# Design review: an antibody Fv against a bacterial glutaredoxin domain-containing protein

Target, a bacterial glutaredoxin domain-containing protein: MSKVTMYVKDGCPYCAAARKHFTEEGYEITEINVPKTPGAREKMLELSGGKSMVPVIVAEDGTVTVGFGGG

Starting Fv, heavy and light variable domains: VH: QVQLQESGAEVMKPGASVKISCKATGYTSKYSRYEWVKQRPGHGLEWIGEIYPQNGKTYYNEKFKGKATFTADTSSNTAYMQLSSLTSEDSAVYYCARWERLNSYWGQGTTLTVSS VL: DIELTQSPATLSVTPGDSVSLSCRASQSVDDFLHWYQQKSHESPRLLIKYASRLASGIPSRFSGSGSGTDFTLSINSVETEDFGMYFCQQGYSDLSTFGGGTKLEIK

The two are predicted to dock like this:
């Protein structure tokens, strides 16, 4: 079973699209709600090169994708 | 800390192309983003665009689409900007900047002179 | 594009004065607003990141405030080494932009 960690926020359409995609592909998804999780914003920004975009998606092998579909 | 070393100054003829390099050294990670910035005397800083080396994703200021092309080589920790079809308007100092662990590091600048 | 308007264009002061520089965005950039100092013949240097966070190695006489559209860089008791150009940059959108700059010069 492939695994991903997703840095997200409530009400984010691109985050919902990513969740749907990885669920359909059979991934185990761990979601981190950035505004509600202490320290998560700093970690997300480190992964995204400082940009505000969500979702930030981290694959099991460490590969990071910033945004989904539209950014 | 991270240090950026740009390639040396260039004197070019109109119509030529040039490729400027930006090599990162120090304590670097794979989670980075390079920006390219143009500065002509009296014109301030002008954002050209950016590249995410891990996946090659680029964003360009519309003004520089067709003028600038970004690439990156993760194995050498080096980003590149090619400027094509040079004119006198391209004479400027070009900076690279790298975002790394919530900090922005800048190269020393590459002076480009385009003269007939 | 998100436009950043810096004011004033030039600020002439005597060492020891305290000053404030303005950066206004055409639409909200939340706190994705960074300040840079550029001295003559040098590369820009990051001063303030994310509106209010002091960058590493920057003296505490520098501070930043604001969120959304209105941002301020403050220098408490200007020193002779502080003269030069100051630029703001937004990193909120895919297409980043810089303000036009403020020149801080000796009176």
């Amino acid at each position: 079973m492939s695994k991903v960690t997703m840095y997200v926020k409530d009400g984010c359409p691109y985050c919902a699209a990513a969740r749907k995609h990885f669920t359909e592909e059979g991934y185990e998804i761990t979601e981190i709600n950035v505004p509600k999780t202490p320290g998560a914003r700093e970690k997300m920004l480190e992964l995204s090169g400082g940009k505000s975009m969500v979702p930030v998606i981290v694959a099991e092998d460490g590969t990071v994708t910033v945004g989904f579909g539209g950014g | 800390q991270v240090q950026l070393q740009e390639s040396g100054a260039e004197v070019m003829k109109p119509g030529a192309s040039v490729k400027i390099s930006c090599k990162a050294t120090g304590y670097t990670s794979k989670y980075s983003r390079y920006e390219w910035v143009k500065q002509r005397p009296g014109h301030g800083l002008e954002w050209i665009g950016e590249i995410y080396p891990q996946n090659g994703k680029t964003y360009y200021n519309e003004k520089f689409k067709g003028k600038a092309t970004f690439t990156a080589d993760t194995s050498s920790n080096t980003a590149y900007m090619q400027l094509s079809s040079l004119t006198s308007e391209d004479s400027a100092v070009y900076y690279c900047a790298r975002w790394e662990r919530l900090n922005s590091y800048w190269g020393q600048g590459t002076t480009l002179t385009v003269s007939s | 594009d998100i436009e950043l308007t810096q004011s004033p264009a030039t600020l002439s002061v005597t060492p020891g004065d305290s000053v404030s520089l303005s950066c206004r965005a055409s639409q909200s950039v939340d706190d994705f607003l960074h300040w840079y100092q550029q001295k003559s013949h040098e590369s820009p240097r990051l001063l303030i990141k994310y509106a209010s966070r002091l960058a590493s190695g920057i003296p505490s006489r520098f501070s930043g405030s604001g969120s959304g559209t209105d941002f301020t860089l403050s220098i408490n008791s200007v020193e002779t080494e502080d003269f030069g150009m100051y630029f703001c940059q937004q990193g909120y959108s895919d297409l980043s932009t810089f303000g036009g700059g403020t020149k801080l010069e000796i009176k």

The site comprises a helical stretch of the target from Arg41 to Ser48, a loop from Gly49 to Met53, strand residues Gly62 to Val64 and Val66, and loop residue Gly71. Binder residues are always labelled heavy or light, and unlabelled residues are the target's. Numbering runs sequentially along each chain and follows no antibody scheme.

Binding has not been measured, and every structure and outcome here is a computational prediction. Each trial starts from the current lead, the best design up to that point.

## 1. Light F32N

Light Phe32, in CDR-L1, rests against Leu45, Lys51 and Ser52. Of the starting design and the F32N variant, the variant is predicted to be by far the better binder, and it becomes the current lead.

The asparagine hydrogen-bonds to Ser52 and the Gly50 backbone, while heavy Tyr52 gains packing and a hydrogen bond at Ser48. A small polar side chain probably suits the loop's exposed polar groups better than a ring does.

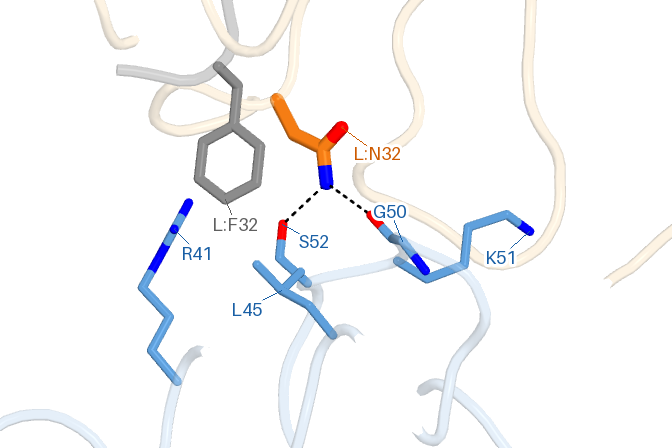
Light F32N beside Arg41, Leu45, Gly50, Lys51 and Ser52, with the old side chain gray, the new one orange and target residues blue. Dashes in these pictures mark polar contacts in a single prediction; the text counts only contacts that most of the models share.

## 2. Light Y92E

Light Tyr92, in CDR-L3, lies against Ser52 and Met53 and bonds with them backbone to backbone. With Y92E, the modelled complex seems more loosely bound, so the current lead stays.

Glutamate only grazes those residues. Heavy Gln54 gains a bond to Gly62, but heavy Tyr52 leaves Ser48 and heavy Tyr59 loses its bond to Val66. The cost may come from placing a charge here with no partner.

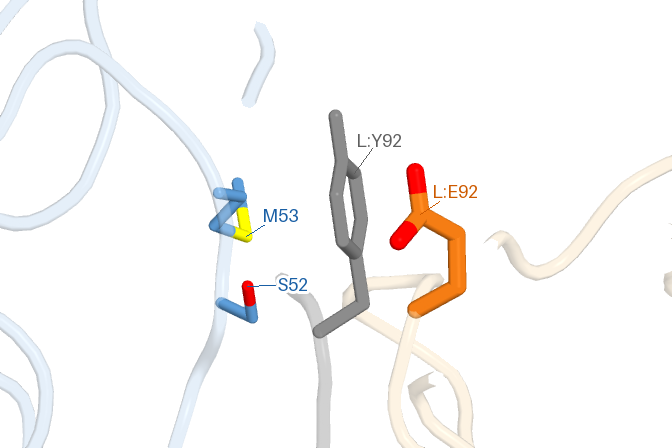
Light Y92E beside target Ser52 and Met53.

## 3. Heavy Y52F and Q54N

In CDR-H2, heavy Tyr52 packs against Ser48 and bonds to its backbone, while heavy Gln54 has no stable contact. If both substitutions were made, binding would be expected to suffer, and neither is kept.

Phenylalanine retains the packing but has no hydroxyl for the bond. Heavy Asn54 reaches the Gly62 backbone, and heavy Tyr59 loses its bond to Val66. The lost bonds may outweigh the gain, though the trial cannot separate the two substitutions.

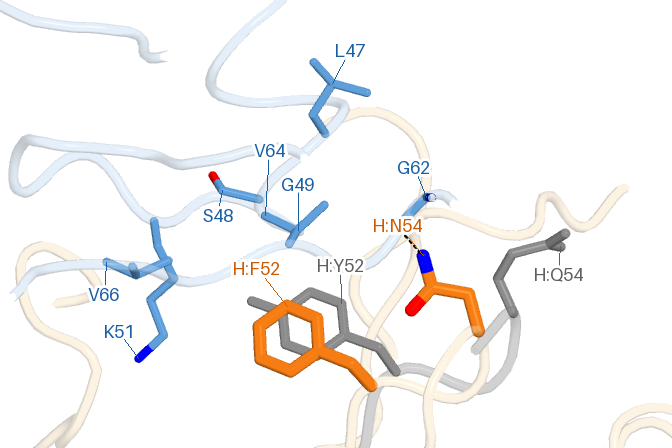
Heavy Y52F and Q54N with target residues including Ser48, Gly62, Val64 and Val66.

## 4. Light Y92S and D94H

Light Tyr92 contacts Ser52 and Met53, and light Asp94 touches Val66 and bonds to Lys51 through its own backbone. By the model's reckoning, this variant is a stronger binder than the current lead, and both substitutions are carried forward.

Light Ser92 makes little contact, but light His94 packs against Met53 and Val66 and bonds to the Val66 backbone. Heavy Tyr52 moves from Ser48 to Val66, and heavy Gln54 bonds to the Gly62 and Val64 backbones. Histidine plausibly suits this hydrophobic patch better than aspartate, although its share is not isolated. The ring at light 92 appears dispensable in this setting.

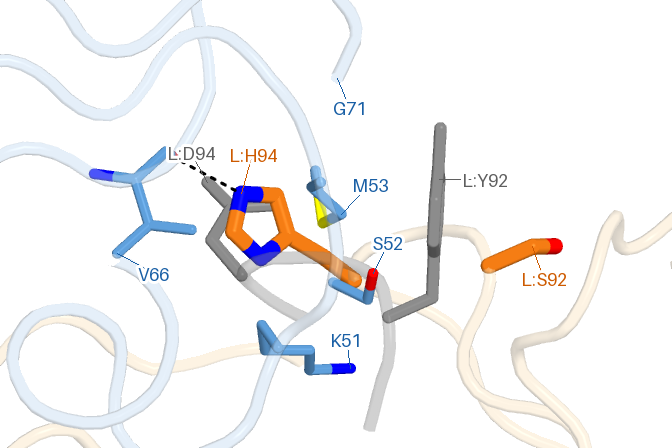
Light Y92S and D94H beside target Lys51, Ser52, Met53, Val66 and Gly71.

## 5. Heavy R33D and light Y50R

Heavy Arg33, in CDR-H1, bonds to the Gly49 backbone and lies against Gly49 and Lys51, despite the lysine's like charge. Light Tyr50, in CDR-L2, covers Leu45 and Ser52 and bonds to the Gly50 backbone. Taken together, the substitutions appear in the prediction to disfavor binding strongly, and they are dropped.

The variant has no reliable placement on the target, so its contacts cannot be read. Disturbing the loop's backbone bonds from both chains at once is a plausible cause.

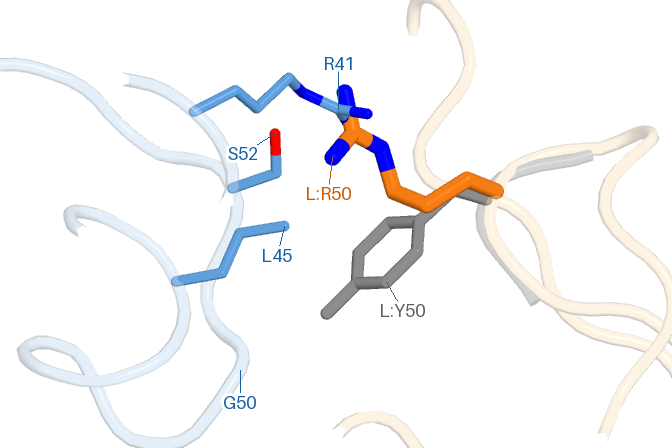
Light Y50R, with the variant laid onto the earlier design's pose, near target Arg41, Leu45, Gly50 and Ser52.

## 6. Heavy R33S, Q54G and R101I

Heavy Arg33 holds Gly49 and Lys51, heavy Gln54 bonds to Gly62 and Val64, and heavy Arg101 just brushes Glu46. Between this variant and the current lead, the lead is predicted to bind much better and is retained.

Heavy Ser33 scarcely reaches Lys51, and heavy Gly54 has no lasting contact. Heavy Ile101 meets Leu45 and Glu46, but heavy Leu102 loses both and light Tyr50 leaves Leu45. Even a new salt bridge from heavy Glu35 to Lys51 seems unable to offset the lost backbone bonds and packing.

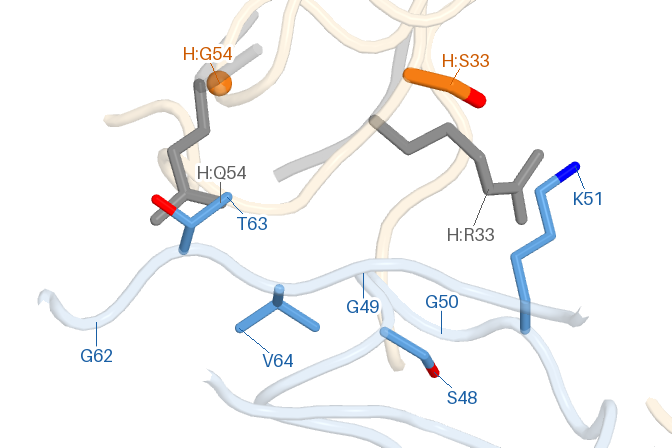
Heavy R33S and Q54G beside target Ser48 to Lys51 and Gly62 to Val64.

## 7. Heavy L102R and light G91P

Heavy Leu102, in CDR-H3, sits on the helix at Glu42, Leu45 and Glu46, while light Gly91 grazes Lys51. With these substitutions, the predicted complex seems far more loosely bound, and the current lead stands.

Heavy Arg102 only skims Glu42 and forms no salt bridge with either glutamate. Light Pro91 still grazes Lys51, and light Asn32 loses a bond to Ser52. The helix probably prefers nonpolar packing here, though proline could also strain CDR-L3.

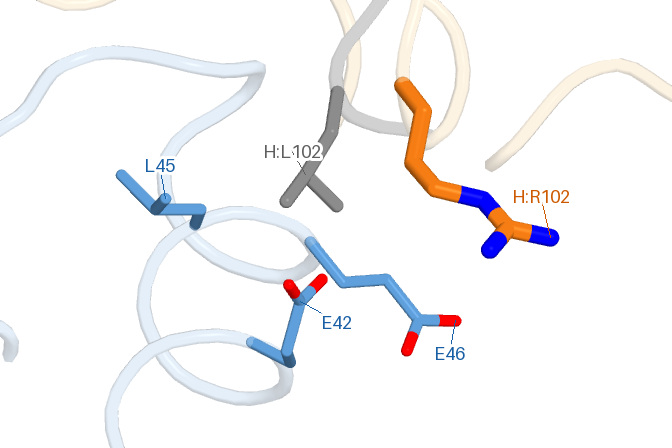
Heavy L102R beside target Glu42, Leu45 and Glu46.

## 8. Heavy K30T

Heavy Lys30 makes only glancing contact with Gly62. If K30T were made, predicted binding would be essentially untouched, so the current lead keeps its lysine.

Threonine has no steady contact, which fits a peripheral position that contributes little.

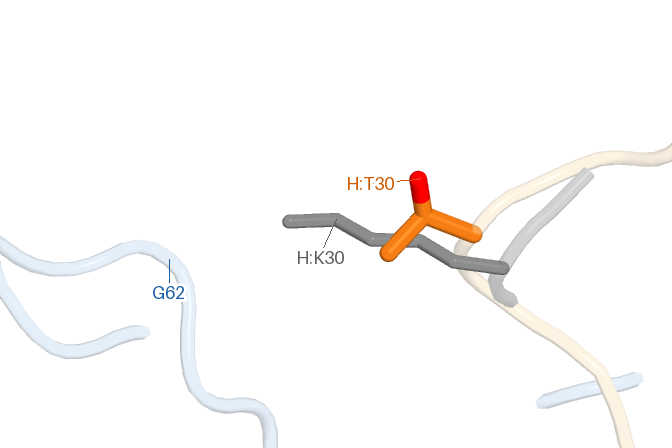
Heavy K30T near target Gly62.

## 9. Light Y50F, R53F and S93T

Light Tyr50 contacts Leu45, Gly50 and Ser52, light Arg53 forms a salt bridge with Glu42, and the light Ser93 backbone bonds to Lys51. The model makes this variant a weaker binder than the current lead, and it is set aside.

Light Phe50 keeps Leu45 but loses the Gly50 bond and Ser52 packing. Light Phe53 has no stable contact, while light Thr93 preserves the backbone bond. Losing the hydroxyl and the salt bridge is the likeliest cost, even though light Asn32 picks up a bond to Gly50.

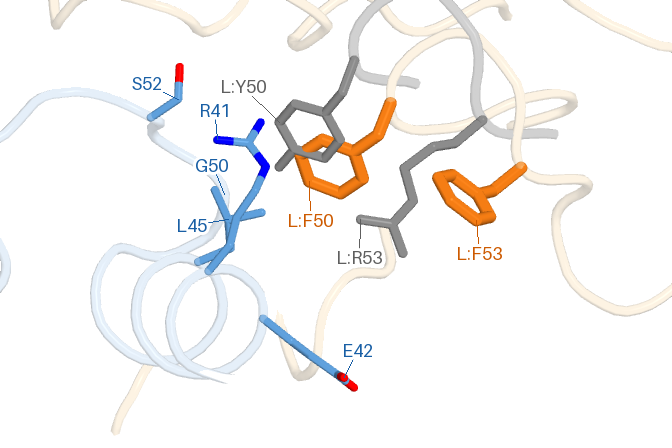
Light Y50F and R53F beside target Arg41, Glu42, Leu45, Gly50 and Ser52.

## 10. Heavy S32T and light Y50P

Heavy Ser32 brushes Gly49, and light Tyr50 spans Leu45, Gly50 and Ser52. As a pair, the substitutions are computed to disfavor binding heavily, and neither is adopted.

Light Pro50 touches only Ser52, heavy Thr32 has no steady contact, and heavy Gln54 loses its strand bonds. Proline can replace neither the ring's reach nor its hydroxyl, which probably explains much of the decline.

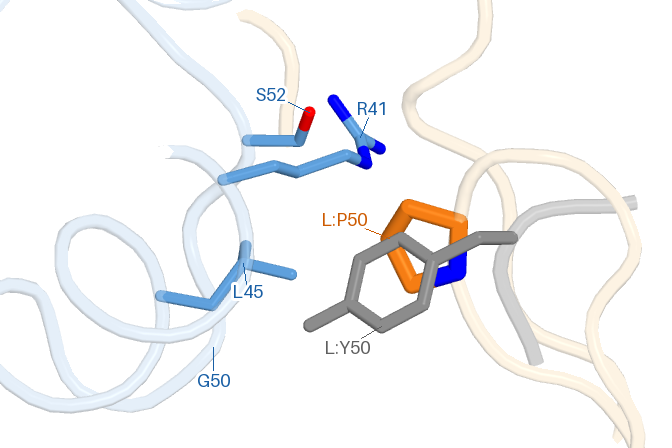
Light Y50P near target Arg41, Leu45, Gly50 and Ser52.

## 11. Heavy R33T and light D31P

Heavy Arg33 engages Gly49 and Lys51, and light Asp31 forms a salt bridge with Arg41. Of the two designs, the current lead is the far better predicted binder and stays in place.

Heavy Thr33 falls out of contact, and light Pro31 packs against Ser52 without replacing the salt bridge. Heavy Tyr52, Gln54 and Asn55 also lose contacts at Val64 or Val66. Removing two polar anchors seems to loosen the wider interface.

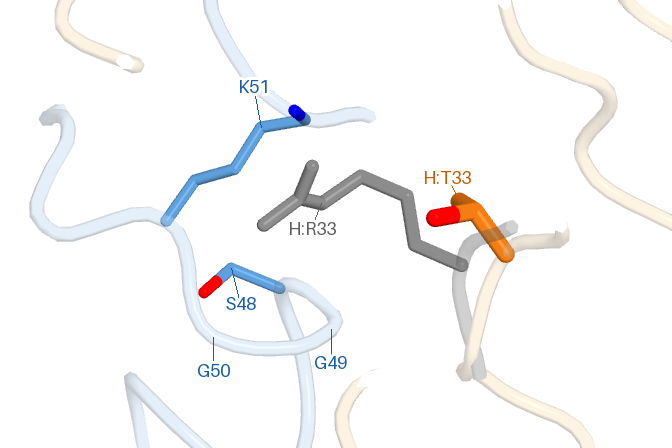
Heavy R33T beside target Ser48, Gly49, Gly50 and Lys51.

## 12. Heavy S32A and light N32Y

Heavy Ser32 lightly touches Gly49, while light Asn32 packs against Ser52 and hydrogen-bonds with it. With both substitutions, the computed complex seems less tightly bound, so the current lead is unchanged.

Light Tyr32 keeps the packing but not the bonds, although the light Gly91 backbone gains one to Ser52. Heavy Ala32 has no steady contact. The result agrees with trial 1 in suggesting that an aromatic ring is a poor fit at light 32.

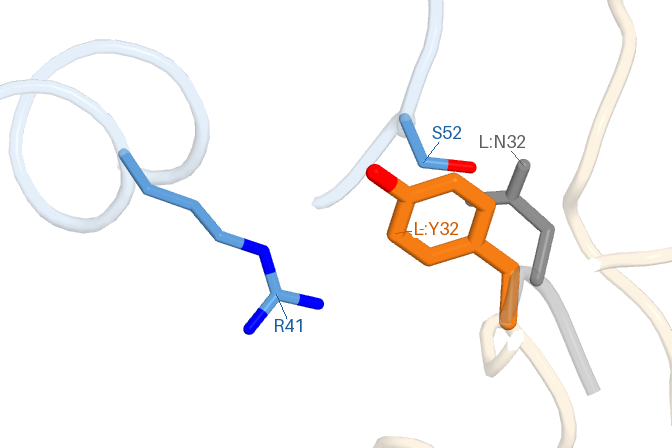
Light N32Y beside target Arg41 and Ser52.

## 13. Heavy S32G and Q54N

Heavy Ser32 grazes Gly49, and heavy Gln54 bonds to the Gly62 and Val64 backbones. If these substitutions were made, binding would be expected to improve, and the variant becomes the current lead.

Heavy Asn54 makes the same bonds and heavy Gly32 has no stable contact, so the contacts do not explain the gain. Q54N also featured in trial 3, which suggests that its effect depends on context or that its partners drive both results.

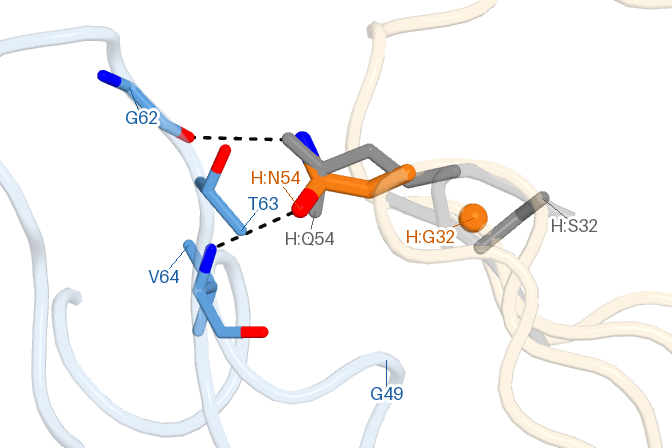
Heavy S32G and Q54N with target Gly49, Gly62, Thr63 and Val64.

## 14. Heavy N54L and W99H, light H94V

Heavy Asn54 bonds to Gly62 and Val64, heavy Trp99 skims Gly49 and Gly50, and light His94 contacts Met53 and Val66. By the model's estimate, the variant is a much weaker binder than the current lead, and it goes no further.

No dependable pose emerges. Leucine and valine side chains cannot form the hydrogen bonds that held the strand, which may be the cause, but W99H could also contribute.

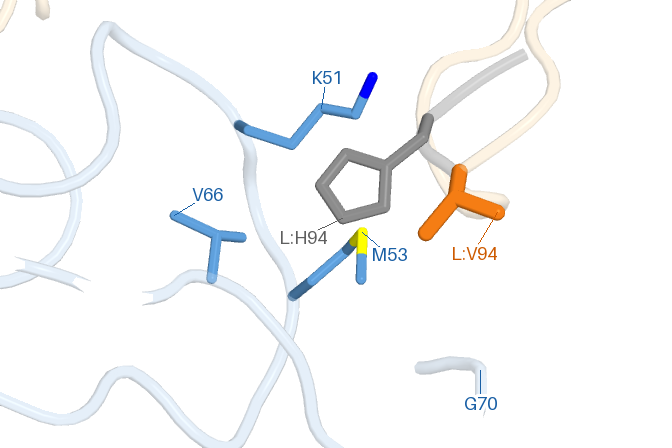
Light H94V near target Lys51, Met53, Val66 and Gly70.

## 15. Heavy Y52M and E100D, light N32T

Heavy Tyr52 rests on Val66, heavy Glu100 has no stable contact, and light Asn32 by now only grazes Ser52. Taken together, the substitutions appear to favor binding in the model, and all three enter the current lead.

Heavy Met52 packs against Ser48, light Thr32 restores a bond to Ser52, and heavy Asp100 stays out of contact. Heavy Asn54 adds packing on Val64, while light His94 trades its Val66 bond for one to Lys51. A flexible methionine and a compact hydroxyl side chain may fit the loop's flanks better, though neither is tested alone.

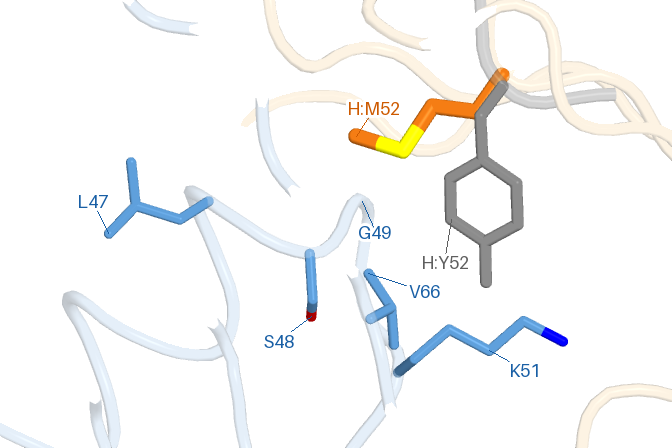
Heavy Y52M beside target Leu47, Ser48, Gly49, Lys51 and Val66.

## 16. Heavy R33K, light Y50R and S92A

Heavy Arg33 contacts Gly49 and Lys51, light Tyr50 contacts Leu45 and Gly50, and light Ser92 brushes Met53. Of the variant and the current lead, the lead is predicted to bind far better and is kept.

The model finds no trustworthy pose. Lysine preserves the charge at heavy 33 but lacks arginine's flat hydrogen-bonding group. Y50R is shared with trial 5, however, and could account for both results, perhaps by adding positive charge near Arg41.

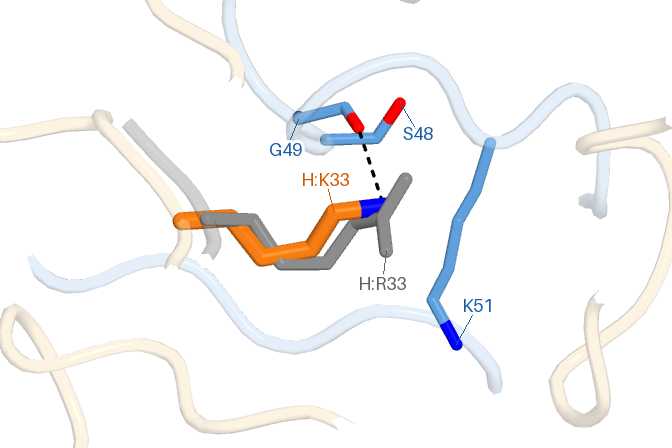
Heavy R33K beside target Ser48, Gly49 and Lys51.

## The final design and what the target wants

The best design overall comes from trial 15 and is predicted to bind far better than the start, with a confidently modelled interface. It carries heavy S32G, Y52M, Q54N and E100D, and light F32T, Y92S and D94H.

Final Fv: VH: QVQLQESGAEVMKPGASVKISCKATGYTSKYGRYEWVKQRPGHGLEWIGEIMPNNGKTYYNEKFKGKATFTADTSSNTAYMQLSSLTSEDSAVYYCARWDRLNSYWGQGTTLTVSS VL: DIELTQSPATLSVTPGDSVSLSCRASQSVDDTLHWYQQKSHESPRLLIKYASRLASGIPSRFSGSGSGTDFTLSINSVETEDFGMYFCQQGSSHLSTFGGGTKLEIK

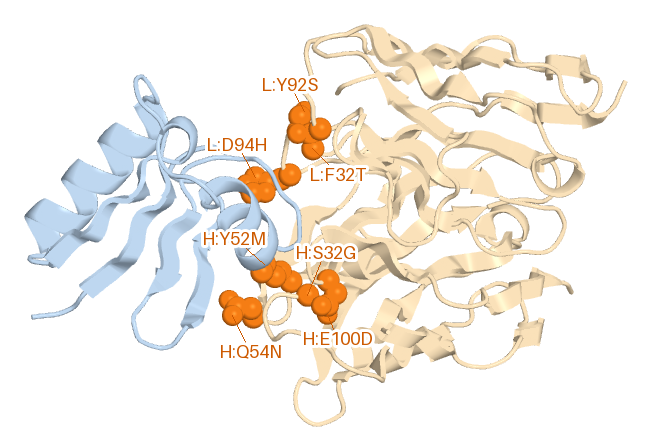
The final complex, with the target pale blue, the binder pale orange and side chains that differ from the start as orange spheres.

The predictions favor a binder that hydrogen-bonds to the target's exposed backbone. At the central loop, that means heavy Arg33 for Gly49 and light Tyr50 for Gly50, alongside a small polar residue at light 32, threonine or asparagine, for Ser52. Every variant replacing heavy Arg33 or light Tyr50 is predicted to bind worse, though each also carries other substitutions. At the strand, the favored choices are amides at heavy 54 and 55 for Gly62 and Val64, and histidine at light 94, which finally packs against Met53, Val66 and Gly71.

Packing comes from heavy Leu102 and light Tyr50 on Leu45, heavy Tyr31 on Leu47 and Val64, and heavy Met52 on Ser48. Salt bridges join light Asp31 to Arg41, light Arg53 to Glu42, and heavy Glu50 to Lys51. Heavy Tyr31 and Glu50, like heavy Asn55, are never varied, so their importance is inferred from contacts alone. Heavy 30 tolerates threonine.

The predictions argue against aromatic rings at light 32 and glutamate at light 92. With less certainty, they also disfavor arginine at heavy 102 or light 50, prolines at light 31, 50 or 91, and nonpolar replacements for the side chains that bond to the target's backbone.